# Side-chain swaps in a nanobody paratope facing a SPOR domain

The target is a SPOR domain-containing protein from Comamonadaceae, a family of bacteria. The binder is a nanobody of 124 residues. Both are numbered sequentially along the chains shown here, so the binder numbers do not follow an antibody scheme.

Target sequence: MDEAAKAQALLDGKDVSAATPAVEGRFVVQVGAFSDAGKAREARLKVERAGLKTYTQVVETKDGRRTRVRVGPFADRAGADEAVAKLKKLDMSAAVLVL

Starting binder sequence: QVQLVESVGGLVQPGDSLRLSCAASGPTFSKYYMAWFRQVPGKEREFVSHISRQGYEMYADSVEGRFTISRDSAKRTVYLQMNTLAPEDTAAYYCAATRRFVGSPLRAKNYDSWGQGTLVTVSS

A model of the two together, with the target as the first chain:
Amino acid sequence: MDEAAKAQALLDGKDVSAATPAVEGRFVVQVGAFSDAGKAREARLKVERAGLKTYTQVVETKDGRRTRVRVGPFADRAGADEAVAKLKKLDMSAAVLVL
Amino acid sequence: QVQLVESVGGLVQPGDSLRLSCAASGPTFSKYYMAWFRQVPGKEREFVSHISRQGYEMYADSVEGRFTISRDSAKRTVYLQMNTLAPEDTAAYYCAATRRFVGSPLRAKNYDSWGQGTLVTVSS
């Protein structure tokens, strides 16, 4: 387990089991930042059926909650690009983000 | 191609909210990926927000938590709700669309239909 990421999430009072990536890396692939939790769940299911593990980050804003659905992190761009290619086959837009 | 028409922007004060709309005309609205970009004179167009044909949203870091993109298929319209506006949000805002996604949704070059833009000014 990634103890540093778990420690940070625990200090923030968040559930760490689904939100904390285990692999260090500077690249993530974001599928979306959803205001609708149902749509976030739909996106996660679609991506995971394609063999990619997802994680979420919940962002509390004045306008309500946002759920980011992400794949990764990846140590290099090539790993992220492979994930994007799989997402394109699912007719999904996806963006590579550098952390 | 789809024709896109943005609503009238405006002059607002810091902290204000403004809602932009982009009406799409043409067939098959439900098949378009939609986005908002903005441009300050002398700079390239900057990604603001994207919504997939499935309704999956994306945001630039600078606006996430303040702006919300949505779409209404019955009205063939995409919206950008802009809250907590700041002077750095001053720009011409453009609606963009594509039916076929060949690259990153964050890149303006990957959208083939564009509105004429609308000016949003946040005074200091």
């Amino acid at each position: 387990m990634d103890e540093a990421a778990k420690a940070q999430a625990l200090l923030d009072g968040k559930d760490v089991s689904a939100a904390t990536p285990a692999v260090e890396g500077r690249f993530v692939v974001q599928v979306g930042a959803f205001s609708d939790a149902g749509k976030a769940r739909e996106a996660r299911l679609k991506v995971e059926r394609a063999g990619l593990k997802t994680y979420t980050q919940v962002v509390e804003t004045k306008d309500g909650r946002r759920t980011r659905v992400r794949v990764g992190p990846f140590a290099d761009r090539a790993g992220a690009d492979e994930a994007v290619a799989k997402l394109k086959k699912l007719d999904m837009s996806a963006a590579v983000l550098v952390l | 191609q789809v024709q896109l028409v943005e609503s009238v922007g405006g002059l607002v004060q810091p902290g204000d909210s403004l809602r932009l709309s982009c009406a799409a005309s043409g067939p098959t609205f439900s098949k378009y990926y939609m986005a908002w970009f903005r441009q300050v004179p002398g700079k390239e167009r900057e990604f603001v927000s994207h919504i997939s044909r499935q309704g999956y949203e994306m945001y630039a870091d600078s606006v996430e938590g303040r702006f919300t993109i949505s779409r209404d298929s019955a009205k063939r319209t995409v919206y950008l709700q802009m809250n907590t506006l700041a002077p750095e949000d001053t720009a011409a805002y453009y609606c963009a669309a594509t039916r076929r996604f060949v690259g990153s949704p964050l890149r303006a070059k990957n959208y083939d239909s564009w509105g004429q833009g609308t000016l949003v000014t946040v005074s200091s």

All structures and all effects on binding described here come from a structure prediction model; none has been measured in a laboratory.

The modelled site on the target combines a greasy patch (Val31, Phe34, Ala43, Met92), an edge of backbone and small side chains (Ser93 to Leu97), and charged residues around them: acidic Asp63 and Asp91, basic Lys46, Arg66, Arg68, Arg77 and Lys88. In the starting binder, Tyr33 of CDR1 hydrogen-bonds to Asp91. From CDR2, Arg53 forms a salt bridge with Asp91, Tyr56 lies against Phe34, Ala43 and Met92, and Glu57 pairs backbone to backbone with Ala33. From CDR3, Phe101, Pro105 and Leu106 cover parts of the stretch from Ser93 to Ala95. Each design below is compared with the working design, the best found up to that point.

## 1. p.Tyr56Leu

Variant p.Tyr56Leu is predicted to behave as a severely compromised binder, so the starting sequence remains the working design. Tyr56, in CDR2, rests on the target's Phe34, Ala43 and Met92. With leucine the model settles on no reliable arrangement, so no replacement contacts can be read. Leucine is greasy but lacks the aromatic ring and hydroxyl, which probably matters in this patch.

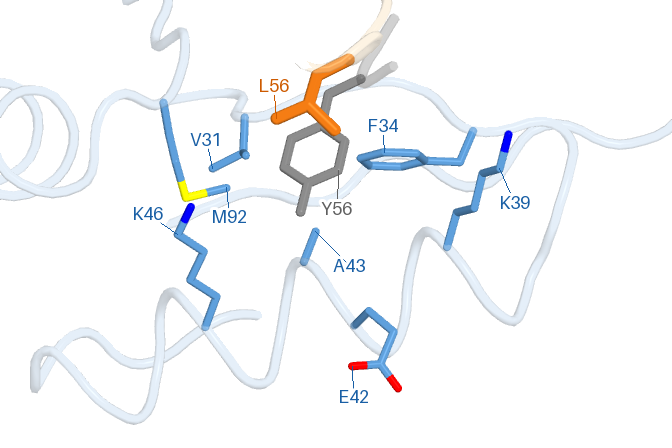
Close-up of p.Tyr56Leu, with the old side chain in gray, the new one in orange and target residues, including Val31, Phe34, Ala43 and Met92, in blue. The close-ups each come from a single predicted structure, whose polar contacts are dashed; the text counts only contacts that most of the models share.

## 2. p.Gln54Arg + p.Met58Leu + p.Pro105Val

With p.Gln54Arg + p.Met58Leu + p.Pro105Val in place, predicted binding rises, and all three swaps are carried forward. In CDR2, Gln54 hydrogen-bonds to the backbone of Asp91; Arg54 instead forms a salt bridge with Asp91, though it also sits near the like-charged Lys46. Residue 58 trades contact with Val31, Ala94 and Ala95 for Gln30, Val31, Gly32 and Ala95. In CDR3, Val105 keeps the contacts of Pro105 with Ser93, Ala94 and Ala95 and adds a backbone-to-backbone hydrogen bond with Ala94. Contacts from Asn83 to Asp63 disappear. The new opposite-charge pair may help, but the swaps arrive together and none can be credited alone.

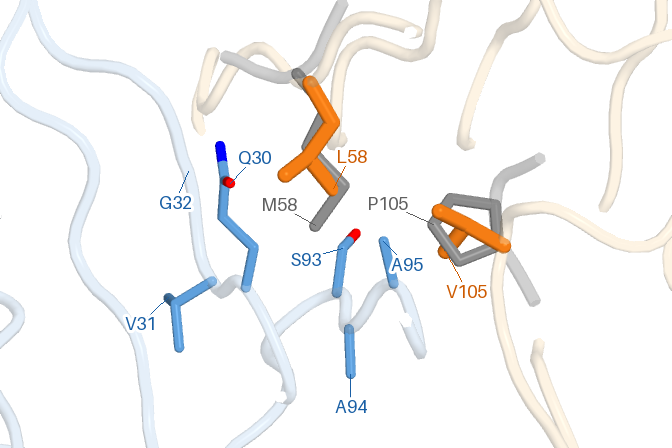
Close-up of p.Met58Leu and p.Pro105Val, with target residues Gln30, Val31, Gly32, Ser93, Ala94 and Ala95.

## 3. p.Arg54Tyr + p.Leu58Tyr + p.Leu106Met

Once the p.Arg54Tyr + p.Leu58Tyr + p.Leu106Met variant is considered, binding is expected to decrease greatly relative to the working design, which is kept. Arg54 pairs with Asp91, Leu58 covers Gln30, Val31, Gly32 and Ala95, and Leu106 of CDR3 touches Ala95. None of the three new side chains is placed with confidence. A large aromatic residue may fit poorly where the compact Leu58 sits, but the three effects cannot be separated.

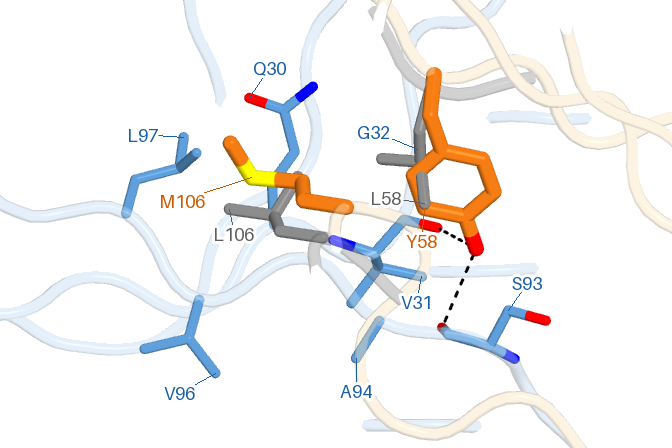
Close-up of p.Leu58Tyr and p.Leu106Met, with target residues including Gln30, Val31, Gly32, Ser93 and Ala94.

## 4. p.Arg53Tyr + p.Leu106Ile + p.Arg107Ile

Consider p.Arg53Tyr + p.Leu106Ile + p.Arg107Ile, which is predicted to worsen binding severely; the working design stays as it is. Arg53 in CDR2 forms a salt bridge with Asp91, and Leu106 in CDR3 lies on Ala95. Arg107 sits near the target's Arg77, a like charge, so its removal might have been harmless. The model gives no dependable placement for any of the new residues. Tyrosine cannot replace the positive charge facing Asp91, which is one likely contributor among three inseparable swaps.

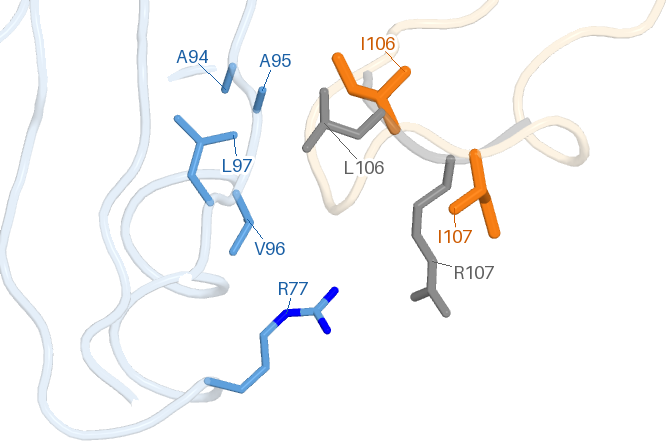
Close-up of p.Leu106Ile and p.Arg107Ile, with target residues Arg77, Ala94, Ala95, Val96 and Leu97.

## 5. p.Phe101Leu + p.Val102Ile + p.Val105Leu

The combination p.Phe101Leu + p.Val102Ile + p.Val105Leu is predicted to render the binder far less potent at binding the target, and it is not carried forward. All three positions lie in CDR3. The backbone of Phe101 hydrogen-bonds to Lys88, Val102 makes only marginal contact with Lys88, and Val105 covers Ser93, Ala94 and Ala95 while pairing with the backbone of Ala94. The new loop has no trustworthy pose. Every swap stays hydrophobic, so altered size and shape seem likelier culprits than polarity.

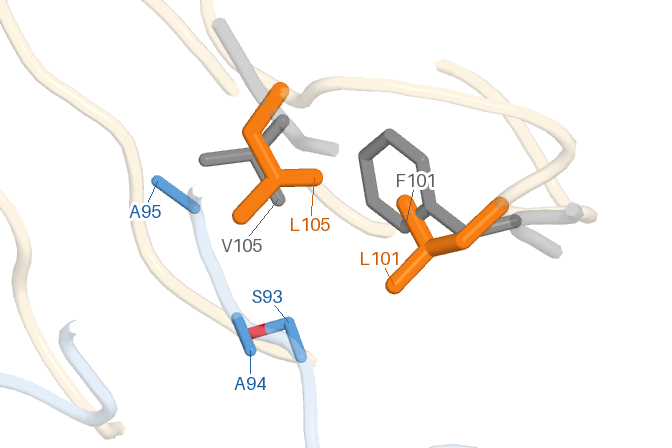
Close-up of p.Val105Leu and p.Phe101Leu, with target residues Ser93, Ala94 and Ala95.

## 6. p.Leu58Met

Under the p.Leu58Met variant, interaction with the target is predicted to be disfavoured, and Leu58 is retained. This swap restores the starting residue in CDR2 while Arg54 and Val105 remain. Leu58 touches Gln30, Val31, Gly32 and Ala95; Met58 gives up Gly32 but reaches Ser93 and Ala94, and Asn83 regains a hydrogen bond to Asp63. The contact list therefore does not explain the loss. Methionine's more flexible chain may be a poorer match than leucine here.

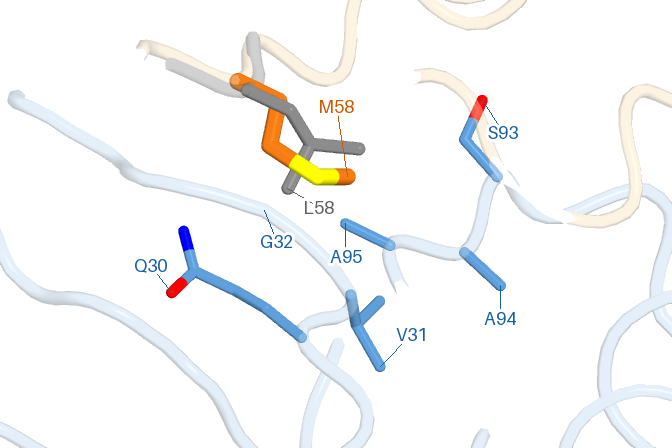
Close-up of p.Leu58Met, with target residues Gln30, Val31, Gly32, Ser93, Ala94 and Ala95.

## 7. p.His50Thr + p.Arg54Ile + p.Phe101Ala

Variant p.His50Thr + p.Arg54Ile + p.Phe101Ala is predicted to behave as a severely compromised binder, and the working design is unchanged. His50 in CDR2 hydrogen-bonds to Ser93 and rests against it, whereas Thr50 has no lasting contact. Ile54 loses the salt bridge with Asp91 and only grazes Lys46. Ala101 loses the backbone hydrogen bond to Lys88, keeping slight contact with Lys88 and Met92. Tyr33 gains a hydrogen bond to the backbone of Asp91, which does not compensate. The smaller or uncharged replacements probably leave too little interaction, though no single swap can be blamed.

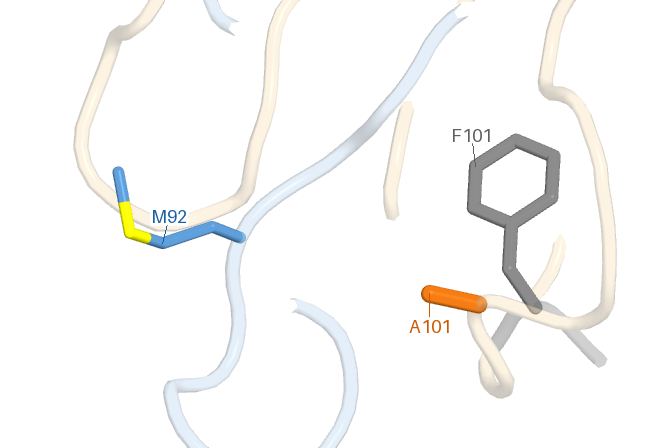
Close-up of p.Phe101Ala, with target residue Met92.

## 8. p.Tyr56Leu + p.Leu106Phe

With p.Tyr56Leu + p.Leu106Phe in place, predicted binding falls sharply, and neither swap is kept. In the working design Tyr56 touches Val31, Phe34, Ala43 and Met92, and Leu106 touches Ala95. No firm arrangement emerges for either replacement. Since p.Tyr56Leu alone is already very harmful in the starting sequence, loss of the aromatic ring probably accounts for much of the drop; the effect of Phe106 remains unknown.

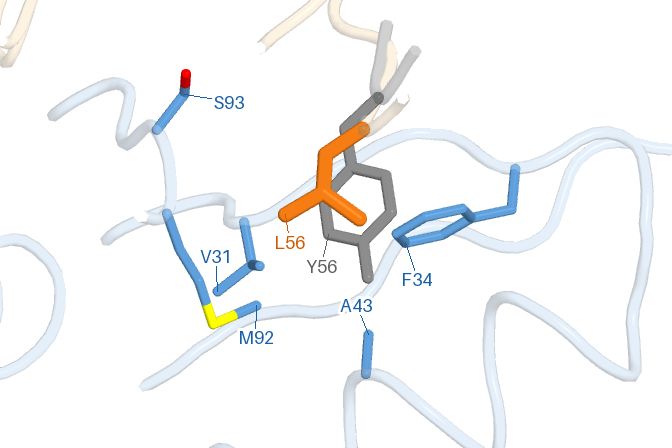
Close-up of p.Tyr56Leu, with target residues Val31, Phe34, Ala43, Met92 and Ser93.

## 9. p.Tyr33Asp

Once the p.Tyr33Asp variant is considered, binding is expected to increase relative to the working design, so Asp33 is carried forward. Tyr33 in CDR1 hydrogen-bonds to Asp91; the smaller, negatively charged Asp33 hydrogen-bonds to Ser93 instead. Leu58 gains contact with Ala94, but Arg53 and Arg54 both lose their salt bridges with Asp91. On balance, the contacts do not explain the gain.

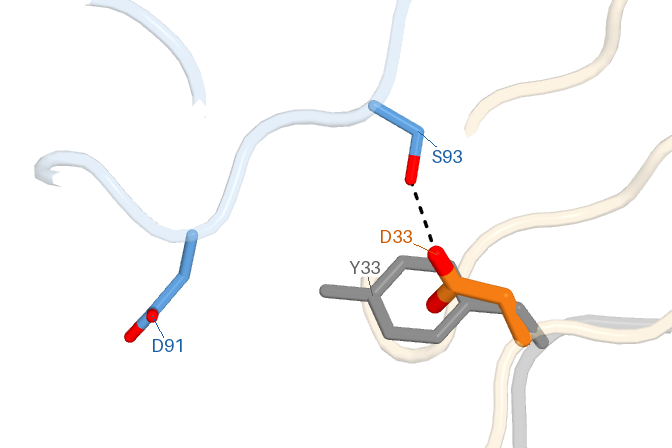
Close-up of p.Tyr33Asp, with target residues Asp91 and Ser93.

## 10. p.Glu57His

Consider p.Glu57His, which is predicted to worsen binding severely; Glu57 stays. In CDR2, Glu57 pairs backbone to backbone with Ala33, and its side chain forms a salt bridge with Arg66. The histidine variant has no dependable pose. Histidine does not carry glutamate's negative charge, so the attraction to Arg66 is probably lost.

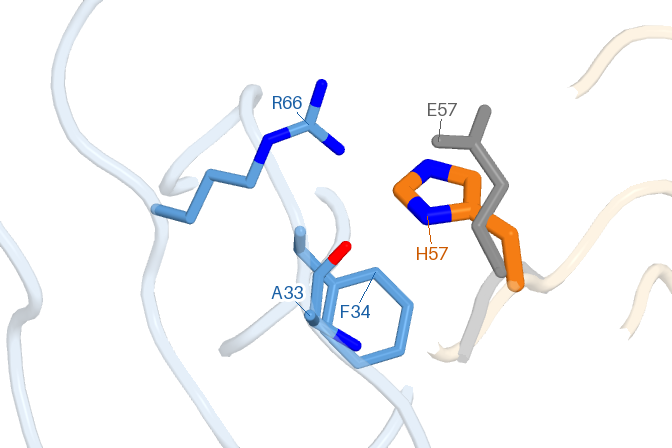
Close-up of p.Glu57His, laid onto the earlier design's pose, with target residues Ala33, Phe34 and Arg66.

## 11. p.Ser52Gly + p.Tyr56Trp + p.Glu57His

The combination p.Ser52Gly + p.Tyr56Trp + p.Glu57His is predicted to render the binder far less potent at binding the target, and the working design holds. Ser52 makes no lasting contact, Tyr56 covers the greasy patch, and Glu57 holds Ala33 and Arg66. The model again finds no reliable arrangement. The missing charge at position 57 is a probable cause, because that swap is just as harmful by itself. Whether Trp56 could serve in place of tyrosine is left undecided.

## 12. p.Leu58Phe + p.Phe101Met + p.Gly103Val

Under the p.Leu58Phe + p.Phe101Met + p.Gly103Val variant, interaction with the target is predicted to be disfavoured, and nothing is carried forward. Phe58 loses Gln30 but gains Ala95. Met101 moves from Lys88 to Asp91 and Met92, giving up the backbone hydrogen bond to Lys88. Val103 settles on Val84, which Gly103 scarcely reaches. Elsewhere, Asp61 loses its salt bridge with Arg68 and Ser104 loses Val96, while Tyr59 gains a hydrogen bond to Arg66. The bulkier side chains at 58 and 103 may disturb the neighbouring polar contacts, but the swaps are not separated.

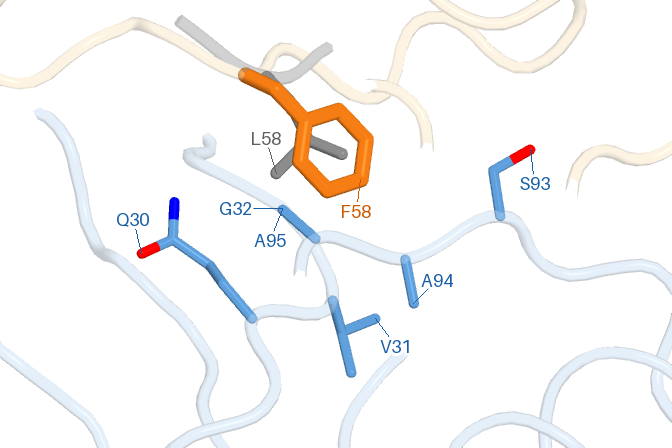
Close-up of p.Leu58Phe, with target residues Gln30, Val31, Gly32, Ser93, Ala94 and Ala95.

## 13. p.Glu57Asp + p.Leu58Tyr + p.Phe101Leu

Variant p.Glu57Asp + p.Leu58Tyr + p.Phe101Leu is predicted to behave as a severely compromised binder, and the working design is kept. Asp57 preserves the backbone pairing with Ala33 but not the salt bridge with Arg66. Tyr58 retains Gln30, loses Val31, Gly32 and Ala94, and gains Ala95. Leu101 leaves Lys88 for Asp91. Arg54 recovers its salt bridge with Asp91, yet the prediction remains poor. Aspartate has the right charge but a shorter side chain, which may not reach Arg66; the other two swaps could matter as much.

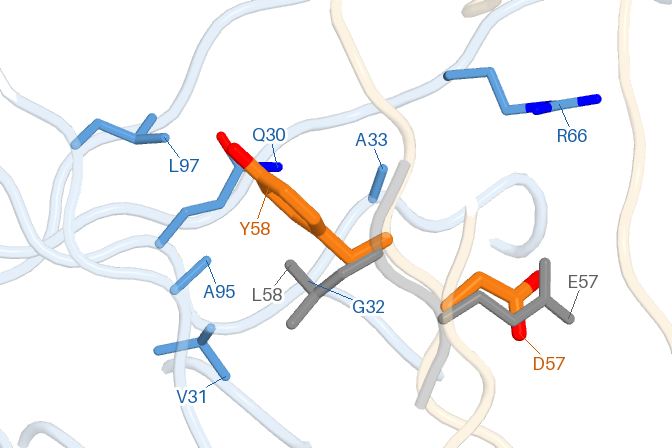
Close-up of p.Leu58Tyr and p.Glu57Asp, with target residues including Gln30, Val31, Ala33, Arg66 and Ala95.

## 14. p.Ser52Thr + p.Leu58Met + p.Leu106Trp

With p.Ser52Thr + p.Leu58Met + p.Leu106Trp in place, predicted binding falls, and the working design stands. Residue 52 makes no lasting contact before or after. Met58 keeps Ala94 and gains Ala95, but leaves Gln30, Val31 and Gly32. Trp106 stays on Ala95 and adds a side-chain hydrogen bond to the backbone of Val96. Val102 and Gly103 gain backbone hydrogen bonds, whereas Phe101 loses Lys88 and Asp61 loses Arg68. Met58 is a likely contributor, being unfavourable alone in an earlier background.

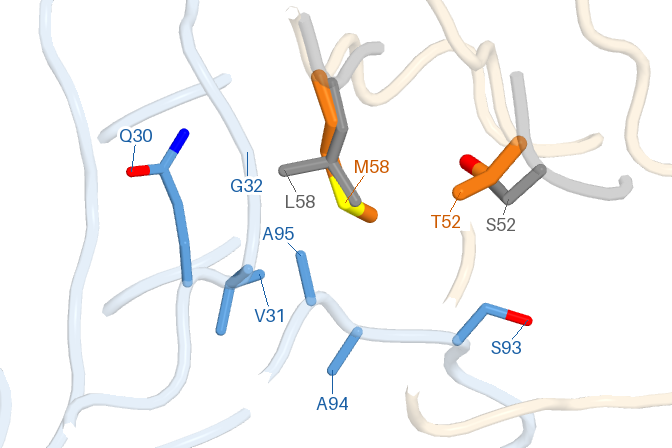
Close-up of p.Leu58Met and p.Ser52Thr, with target residues Gln30, Val31, Gly32, Ser93, Ala94 and Ala95.

## 15. p.Arg54Lys + p.Tyr56Asp + p.Ser104Val

Once the p.Arg54Lys + p.Tyr56Asp + p.Ser104Val variant is considered, binding is expected to decrease greatly relative to the working design, which persists. Arg54 here lies near Lys46 without a salt bridge, Tyr56 covers the greasy patch, and the side chain of Ser104 in CDR3 hydrogen-bonds to the backbone of Val96. No convincing pose is obtained. A charged aspartate is probably unwelcome among Val31, Phe34, Ala43 and Met92, although the other swaps may add to the damage.

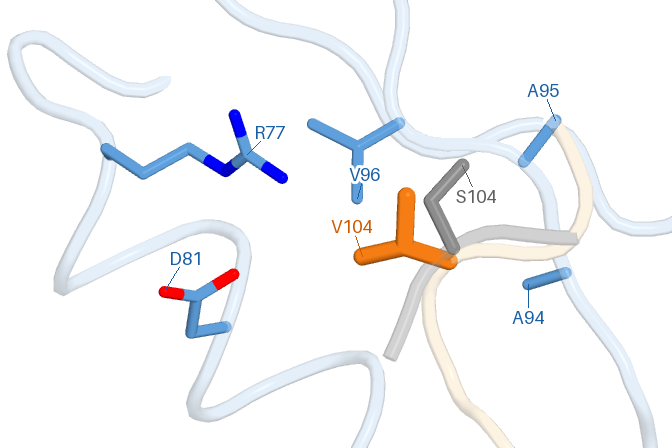
Close-up of p.Ser104Val, laid onto the earlier design's pose, with target residues Arg77, Asp81, Ala94, Ala95 and Val96.

## 16. p.Tyr56Gln + p.Ser104Thr + p.Val105Thr

Consider p.Tyr56Gln + p.Ser104Thr + p.Val105Thr, which is predicted to worsen binding severely, leaving the working design in place. The binder shifts on the target. Gln56 keeps only Phe34, Thr104 exchanges Val96 for Val84, and Thr105 has no lasting contact where Val105 covers Ser93, Ala94 and Ala95. Leu58 moves off Gln30, Val31 and Gly32 towards Ser93. Replacing greasy surface with polar side chains at 56 and 105 plausibly loosens the fit, but the shares are unknown.

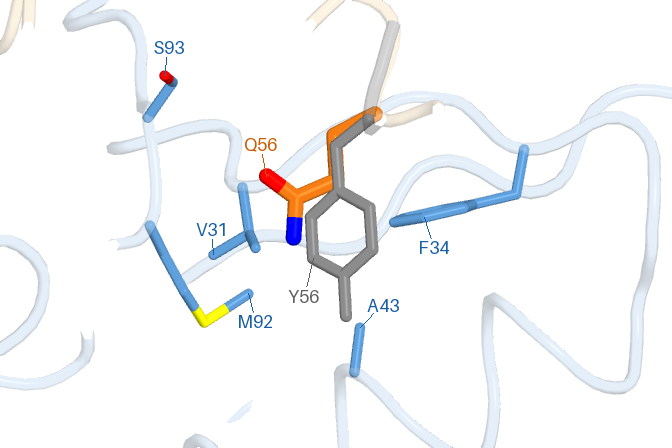
Close-up of p.Tyr56Gln, with target residues Val31, Phe34, Ala43, Met92 and Ser93.

## 17. p.Arg54Lys + p.Leu58Met

The pair p.Arg54Lys + p.Leu58Met is predicted to render the binder less potent at binding the target, so Arg54 and Leu58 remain. Lys54 has the same charge as arginine and the same proximity to Lys46. Met58 loses Gln30 and gains Ala95. Val102 gains a backbone hydrogen bond to Ser93, while Phe101 loses its contacts with Lys88. As Met58 is unfavourable by itself in an earlier background, it may explain much of the loss; the effect of Lys54 is not isolated.

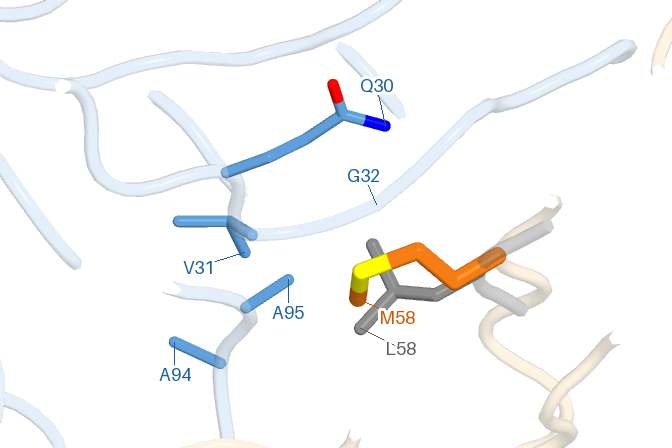
Close-up of p.Leu58Met, with target residues Gln30, Val31, Gly32, Ala94 and Ala95.

## 18. p.Asp33Leu + p.Tyr56Leu

Under the p.Asp33Leu + p.Tyr56Leu variant, interaction with the target is predicted to be strongly disfavoured, and both original residues stay. Asp33 hydrogen-bonds to Ser93, which leucine's side chain cannot do, and Tyr56 covers the greasy patch. The model commits to no clear arrangement. Losing the ring at 56 is the probable main cause, given the harm p.Tyr56Leu does alone, so little is learned about Leu33.

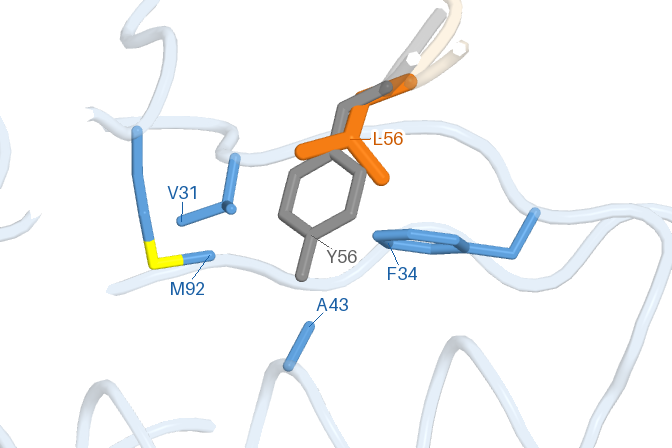
Close-up of p.Tyr56Leu, with target residues Val31, Phe34, Ala43 and Met92.

## 19. p.Asp33Phe + p.Phe101Tyr

Variant p.Asp33Phe + p.Phe101Tyr is predicted to behave as an improved binder, and both swaps enter the working design. Phe33 loses the hydrogen bond to Ser93 and only brushes Asp91 and Ser93. Tyr101 keeps the contacts of Phe101 with Lys88, spreads onto Ser93 and Ala94, and forms side-chain hydrogen bonds to the backbone of Met92 and Ala94. Arg53 regains its salt bridge with Asp91, while Leu58 leaves Ala94. The added hydroxyl of Tyr101 probably helps, but the two swaps are not tested apart.

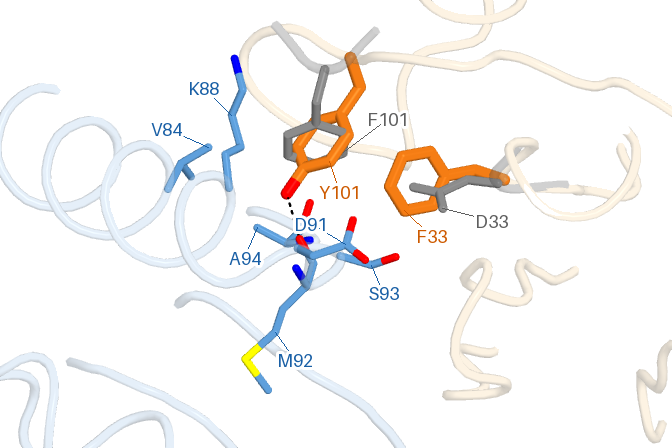
Close-up of p.Phe101Tyr and p.Asp33Phe, with target residues Val84, Lys88, Asp91, Met92, Ser93 and Ala94.

## The overall best design

The working design now stands as the overall best. It differs from the starting binder by p.Tyr33Phe + p.Gln54Arg + p.Met58Leu + p.Phe101Tyr + p.Pro105Val, and it is predicted to bind far better, with a confidently modelled interface.

Final binder sequence: QVQLVESVGGLVQPGDSLRLSCAASGPTFSKYFMAWFRQVPGKEREFVSHISRRGYELYADSVEGRFTISRDSAKRTVYLQMNTLAPEDTAAYYCAATRRYVGSVLRAKNYDSWGQGTLVTVSS

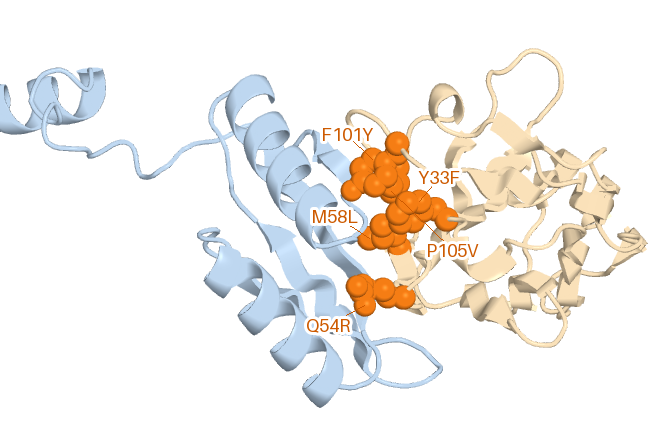
The whole final complex, with the target in pale blue, the binder in pale orange and the side chains that differ from the start as orange spheres.

## What this target wants from a binder

The predictions favor tyrosine at 56 against the greasy patch. Leucine is very harmful there alone, and tryptophan, aspartate and glutamine appear only in failing combinations. They also favor glutamate at 57, facing Arg66: histidine fails alone, and aspartate fails in company. At 58, compact leucine is preferred to methionine, while phenylalanine and tyrosine do poorly in combinations.

In CDR3, Tyr101 looks promising for its contacts with Lys88 and the backbone of Met92 and Ala94, though it arrives with Phe33. Val105 suits the Ser93 to Ala95 edge, with leucine and threonine there both found in failing sets. Ser104 and Leu106 are best left alone on present evidence, which comes only from combined swaps.

Positive charge at 53 and 54 can pair with Asp91, but those salt bridges come and go, and their separate value is unproven. Position 33 is more tolerant: aspartate improves on tyrosine, and phenylalanine is accepted alongside Tyr101. The main things to avoid are losing the aromatic ring at 56, removing the negative charge at 57, and assuming that more contacts always mean better predicted binding.